Nanobody substitutions against a Ferrimicrobium biotin ligase

The nanobody covered a helix and neighbouring strand of the biotin--[biotin carboxyl-carrier protein] ligase from Ferrimicrobium, a surface where hydrophobic side chains lay among polar and charged ones. All structures and outcomes here were predicted by computation, and none was measured.

Target sequence: MDSTTPWRIILLDETESTNRTMIDRFARISLERLVVVADHQVAGRGRRGRSFYDIPRSGLACSVLVHLPRQAAINLLPLAVANAAVLAVRALGASGIVLKWPNDLMVGGGKLGGILVDGSFDGTTYQGVLGLGLNLTATPTLVDGRTLSRLIDTLDGYTGEDFFLLRDTLLLNYLRELNDQILRLLEGRTESVLASYREFSSTLGRQVRILRPEGEVIGLAEDVDQEGCLVVKTVSGRIALHVGDVEHLGVVGDL

Starting binder: EVQLVESGGGQVETGGSLRLSCQASGSTSNILLMAWFRQRPGKEREFVATIFVQFDFQTYGSSVKGRFTISRDNAKSTVYLQMNSLKPEDTAVYYCYALTQTGTSWGQGTQVTVSS

In silico complex, binder last:
Amino acid sequence: MDSTTPWRIILLDETESTNRTMIDRFARISLERLVVVADHQVAGRGRRGRSFYDIPRSGLACSVLVHLPRQAAINLLPLAVANAAVLAVRALGASGIVLKWPNDLMVGGGKLGGILVDGSFDGTTYQGVLGLGLNLTATPTLVDGRTLSRLIDTLDGYTGEDFFLLRDTLLLNYLRELNDQILRLLEGRTESVLASYREFSSTLGRQVRILRPEGEVIGLAEDVDQEGCLVVKTVSGRIALHVGDVEHLGVVGDL
Amino acid sequence: EVQLVESGGGQVETGGSLRLSCQASGSTSNILLMAWFRQRPGKEREFVATIFVQFDFQTYGSSVKGRFTISRDNAKSTVYLQMNSLKPEDTAVYYCYALTQTGTSWGQGTQVTVSS
């Protein structure tokens, strides 16, 4: 993909999910570098009854459509998106932003936002829909009991009246960083993507409990490998995990 | 470094139109986005509109959406704000803003006065 090709950005007043909208309306017929941004994203089952708790124009909700060749390291896309998001918020002057494997941005012990990568492969070309949601000036209603954080609380010089400037500046930074991360994957420079992820990770070096359909895994989160898997050292050896719900149990060496 | 100069302000009656211009000079190839803000009497600064330089993307504040249009002329390094259906509450000093790769710049502002 040529790094000089401009993004086409589509702004929606409201959607249930920018990833779903991208998939349903645009992804099958487009070869463009598309971005769908929503001013209001309504989430989850029972959402009509809960939509009065979602605050329009309070966060970044966007999805990016990419087309990558088979040889691209597509298993690292979630890490590339995560790196781009961290770099984008830091460019605004935010500090203390870290990543919780696999898909969470965190600050101050609370969830700042999350990443969702949907994709399909037709045998030659991977089509990825790269979703990013970040809490900017307000947080959504608590869905799963997690503590939530807002980006504006980490910034100087922004107020709640600055939502559009904050959102648009962040989006611009994110698209530039995402383009750079994707170019690294296309050029086979996967170690630079992994190195950035390791630097930003709050999961590596911790004792973790990971919930999976096959059962839970408990151990030291040591690394992320070339496939984007979390490498966990357990009592019975090392295991590489593709997905799972991670609970941080403590800091190794202090506990 | 980028310098910004606004022009086109003035007085107009309710329902009228004005077009503001913001000419950028200096390191204009570094500009990533430009925006308009306004400060109404006794109020804090308020976002009006944003335009991206490298992408076809514009956003508008709720109070001006549908009435104001932001546009640009890259050859002249100039951003415009077309203001239609003006109301007395649009009376403000309008400021041009640029985000560059190295920082931000503000213009000195141009006064818009909308009379009843």

Numbering runs sequentially along each chain, not by an antibody scheme, and residues are the binder's unless labelled as the target's. Each mutant was built from the current lead, meaning the best design so far, initially the starting binder.

Mutant 1. L32Y and L33E changed the first binding loop, CDR1, and Y97W changed CDR3. L32 had rested on target L172, L33 had grazed target T169 and L172, and Y97 had lain against target L165. With these substitutions, the binder was predicted to grip far more loosely than the current lead. No reliable pose emerged, but larger rings and a charge may have suited this mostly hydrophobic patch poorly.

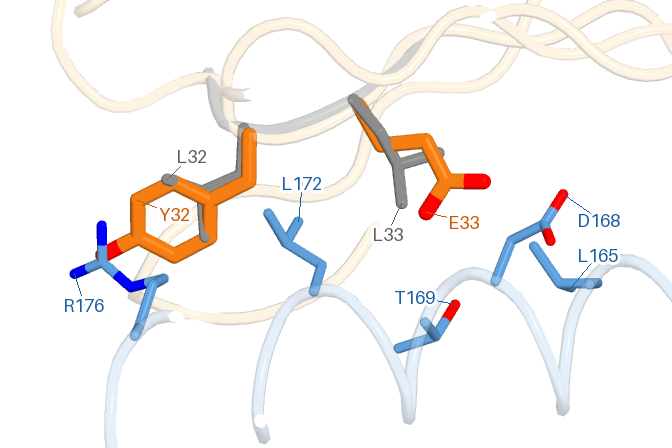
L33E and L32Y, overlaid on the earlier pose near target T169 and L172, with old side chains gray, new ones orange and target residues blue. The close-ups each come from a single predicted structure, whose polar contacts are dashed; the text counts only contacts that most of the models share.

Mutant 2. L32A and L33H altered the same CDR1 pair, alongside F57W and T59R in CDR2. F57 had covered target I9, L11 and L171, while T59 had hydrogen-bonded to target D168. Against the current lead, the prediction came out far worse. The mutant could not be placed confidently, though losing threonine's small hydrogen-bonding side chain was one plausible cost.

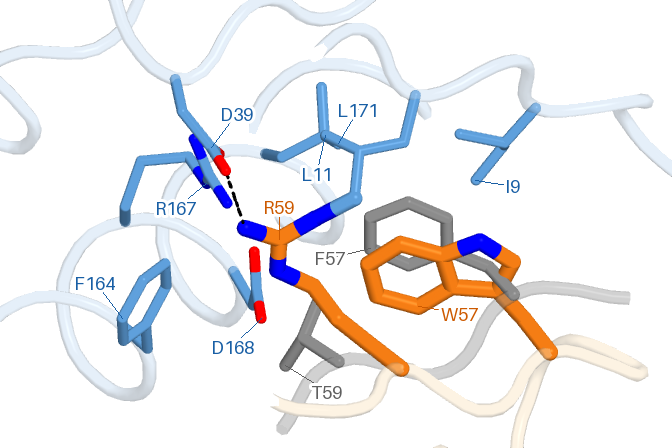
T59R and F57W beside target I9, L11, R167 and D168.

Mutant 3. D56S, F57L, T59E and Y97A came together. D56 had brushed target I9, F57 had covered the strand, and T59 and Y97 had met target D168 and L165, respectively. The set was flagged as probably binding far more loosely than the current lead. There was no dependable pose; glutamate may have repelled target D168, and alanine may have left target L165 uncovered.

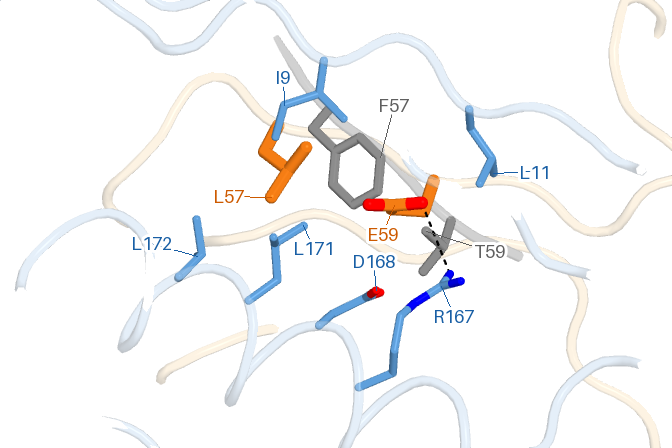
T59E and F57L with target I9, L11 and D168.

Mutant 4. L33I in CDR1 joined L99Y and T104R in CDR3. L33 had only skimmed the helix, L99 had rested on target T169, and T104 had lacked a steady partner. These substitutions appeared to improve predicted binding greatly, and all were carried forward. I33 settled against target T169 and L172, while Y99 kept target T169 and hydrogen-bonded to target N173. R104 reached a target loop, bonding to its backbone at D156 and lying against its Y158. Closer packing and longer reach probably helped, though no substitution was tested alone.

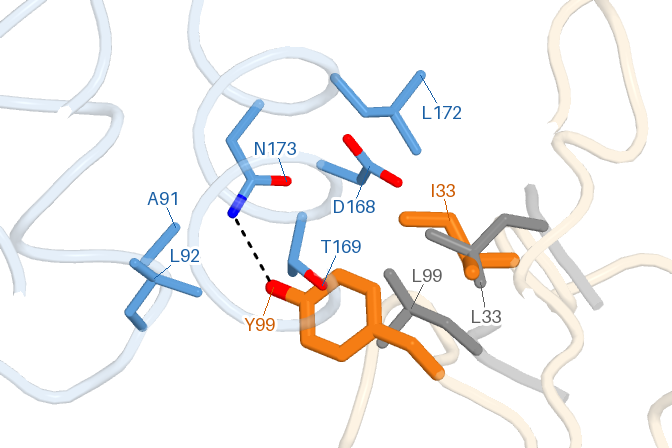
L99Y and L33I near target T169, L172 and N173.

Mutant 5. Y97T, Y99L and R104I replaced the CDR3 residues touching, respectively, target L165, target T169 and N173, and the target loop. Adding them was expected to make binding much weaker than the current lead's. The pose was uncertain, but shortening all three side chains plausibly removed both packing and hydrogen bonds.

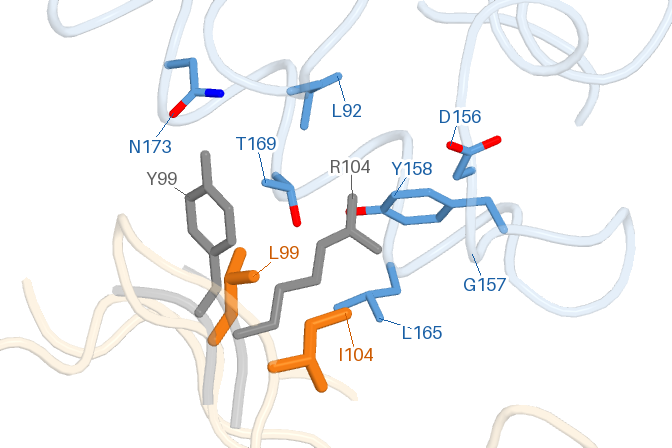
Y99L and R104I with target D156, Y158, T169 and N173.

Mutant 6. T59G and Y99L replaced the hydrogen-bond partners of target D168 and N173. Once both were made, the modelled grip was far looser than the current lead's. No trustworthy pose was found. Glycine, which has no side chain and makes the backbone more flexible, may have left target D168 poorly accommodated.

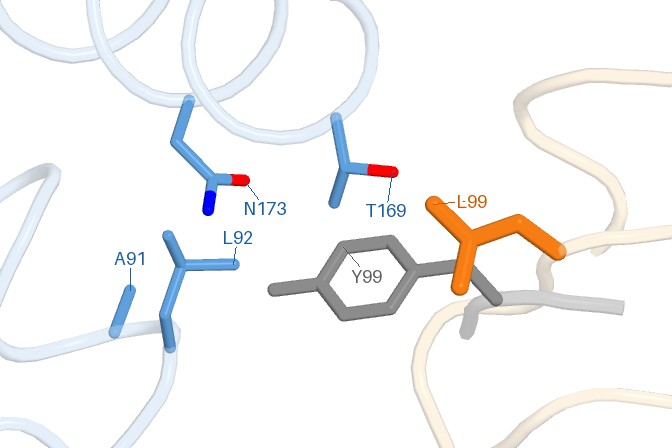
Y99L beside target T169 and N173.

Mutant 7. L32D, F52I, Q101G and T102G spanned all three loops. L32 had touched target L172, F52 had covered target I9, D168 and L172, Q101 had grazed target R176, and T102 had made no lasting contact. The computed comparison with the current lead came out better, and this mutant replaced it. D32 kept target L172 and formed a salt bridge with target R176, a plausible source of the gain. I52 retained target D168 and L172, G101 had no steady partner, and G102 brushed target A91. The unchanged F55 traded target P6 for target L175.

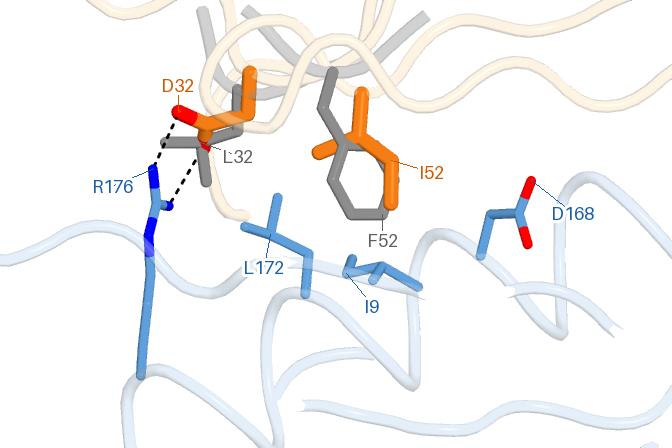
F52I and L32D among target I9, D168, L172 and R176.

Mutant 8. A35N in CDR1 accompanied Y99R and G102T. A35 and G102 had lightly touched target L165 and A91, respectively, and Y99 had engaged target T169 and N173. The prediction marked this mutant as probably far looser than the current lead. Without a credible pose the cause stayed unclear, although crowding near target L165 was possible.

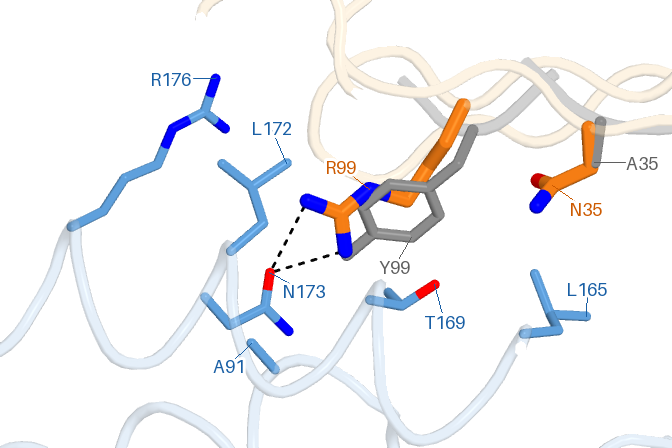
Y99R and A35N near target L165, T169 and N173.

Mutant 9. I33M, F55L and R104M changed one residue per loop. I33 had met target T169 and L172, F55 had nestled among target W7, I9, L172 and L175, and R104 had bonded to the target backbone at D156 and G157. Together they appeared to impair modelled binding severely. M33 shifted to target D168, L55 kept only target W7 and I9, and M104 merely grazed target Y158. The lost packing and hydrogen bonds probably outweighed D32's added packing against target R176.

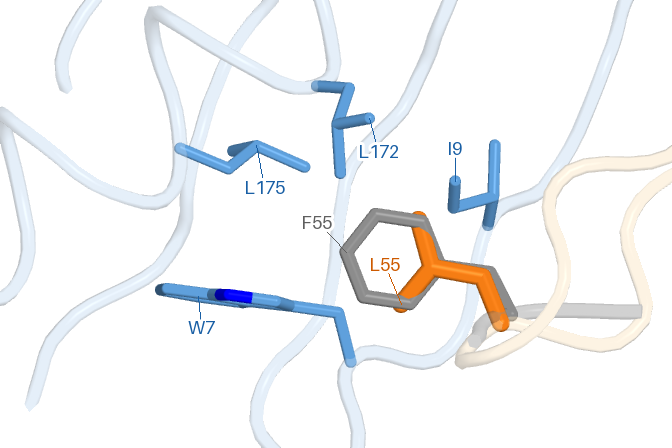
F55L with target W7, I9, L172 and L175.

Mutant 10. Q54I in CDR2 and Y99L replaced side chains hydrogen-bonded to target R176 and N173. Adding them was expected to leave binding about the same, and the current lead stayed. I54 lay against target L172, L99 kept target T169, and R104 lost its bond to target D156. Either these hydrogen bonds mattered little or the new hydrophobic contact compensated. This suggested that Y99L's companions had caused most of the damage in mutants 5 and 6.

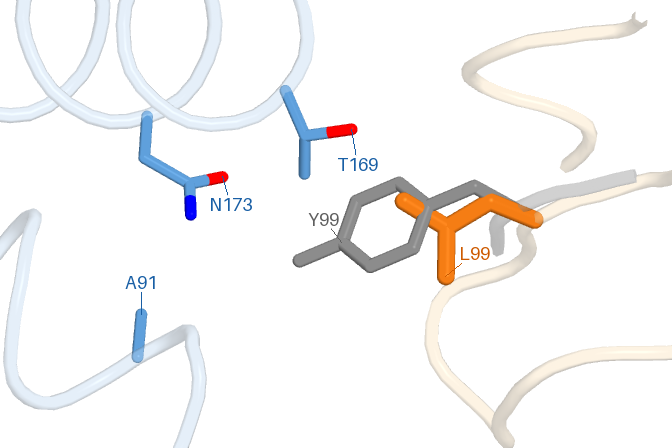
Y99L near target A91, T169 and N173.

Mutant 11. D32N neutralized the salt-bridge partner of target R176, and F57L replaced the ring lying on target I9, L11 and D168. With both in place, the binder was predicted to hold more loosely than the current lead. N32 still touched target L172 and hydrogen-bonded to target R176, while L57 kept the strand but lost target D168. The missing charge, the smaller side chain or both could have been responsible.

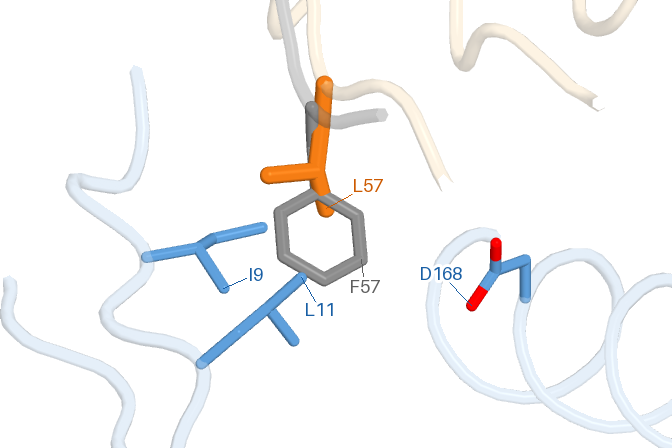
F57L beside target I9, L11 and D168.

Mutant 12. I52V and F57P in CDR2 came with Y99L. I52 had contacted target D168 and L172, F57 had spanned strand and helix, and Y99 had bonded to target N173. Relative to the current lead, the computed result was far worse. No pose was convincing, but proline may have distorted CDR2 as well as removing a broad packing surface.

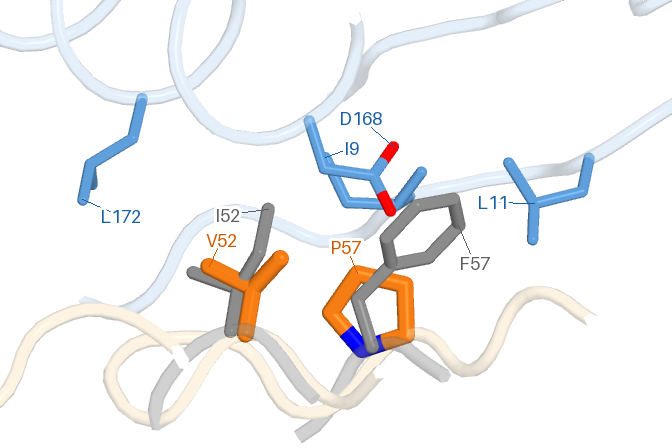
F57P and I52V with target I9, L11, D168 and L172.

Mutant 13. F55V, Y97E and R104L replaced the ring beside target W7, the ring on target L165 and the arginine at the target loop. They were flagged as likely to bind far more loosely than the current lead. The placement was unresolved; reduced hydrophobic coverage and lost bonds to the target backbone were reasonable suspects.

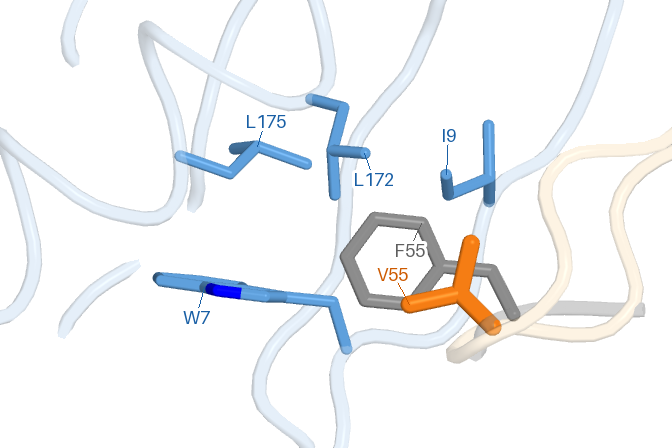
F55V among target W7, I9, L172 and L175.

Mutant 14. I52L, Y97R and R104S altered residues touching, respectively, target D168 and L172, target L165, and the target loop. The combination appeared to weaken predicted binding sharply. L52 kept only target D168, R97 still met target L165, and S104 had no stable contact. Elsewhere, I33 exchanged target L172 for target D168, F55 lost target L175, and framework R45 lost its salt bridge to target D162. Such scattered changes suggested that the whole binder had shifted.

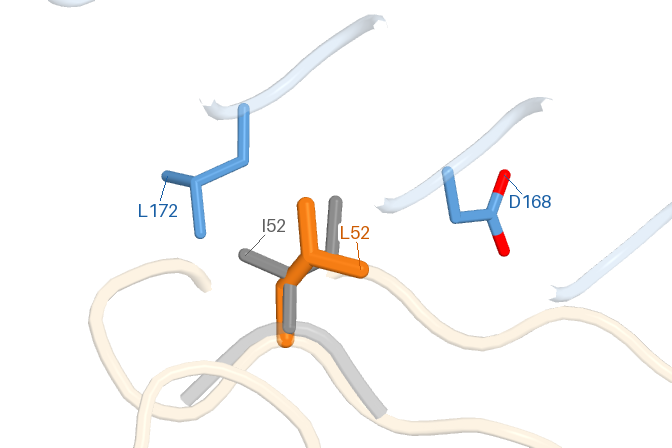
I52L beside target D168 and L172.

Mutant 15. I33E and Y97E put glutamates where side chains had rested on target T169 and L172 and on target L165. Adding them was expected to make binding far weaker than the current lead's. No reliable pose resulted. Burying carboxylates against leucines strips away water without supplying a partner, which probably contributed.

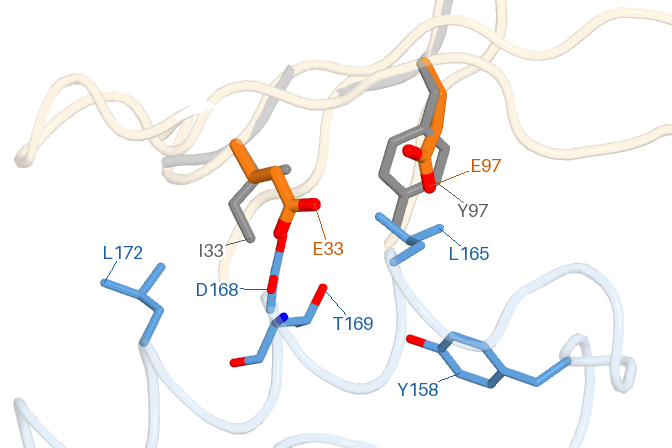
I33E and Y97E, overlaid on the earlier pose near target L165, T169 and L172.

Mutant 16. Q58I in CDR2 and T100S in CDR3 changed residues with no persistent target contact. Once they were made, the binder was predicted to grip more tightly than the current lead, and both were kept. Neither new residue touched the target steadily, so the contacts did not explain the gain.

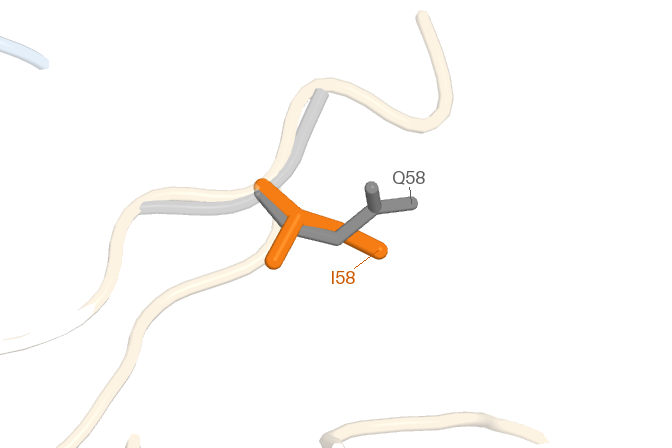
Q58I, with no target residue close enough to be drawn.

Mutant 16 was the best design overall, with a confidently modelled interface and far better predicted binding than the start. It carried L32D, L33I, F52I, Q58I, L99Y, T100S, Q101G, T102G and T104R.

Final binder: EVQLVESGGGQVETGGSLRLSCQASGSTSNIDIMAWFRQRPGKEREFVATIIVQFDFITYGSSVKGRFTISRDNAKSTVYLQMNSLKPEDTAVYYCYAYSGGGRSWGQGTQVTVSS

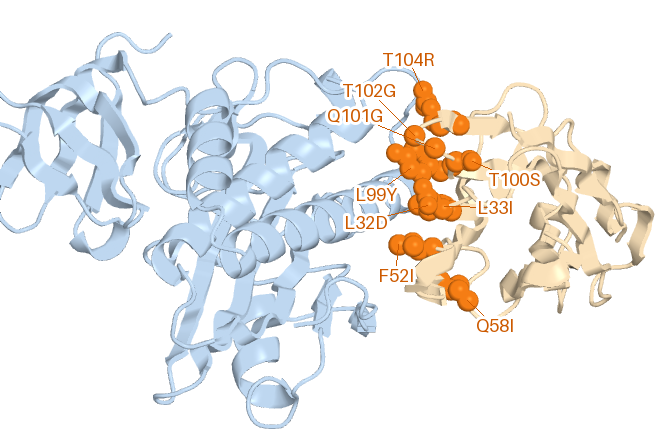
The final complex, with the target pale blue, the binder pale orange and side chains differing from the start as orange spheres.

The predictions favored a hydrophobic centre: isoleucines at 33 and 52 against target L172, phenylalanines at 55 and 57 spanning strand and helix, Y97 and framework F37 on target L165, and framework F47 on target F164. Around it they favored matched polar partners, with threonines at 50 and 59 bonding to target D168, aspartate at 32 facing target R176, and arginine at 104 reaching the target loop's backbone. Tyrosine at 99 reached target N173, although leucine was tolerated alongside Q54I.

Because substitutions always came in groups, these preferences remained inferences. On that evidence, the predictions favored avoiding glutamate at 33, 59 or 97, smaller side chains at 55 or 57, and replacement of T59, Y97 or R104.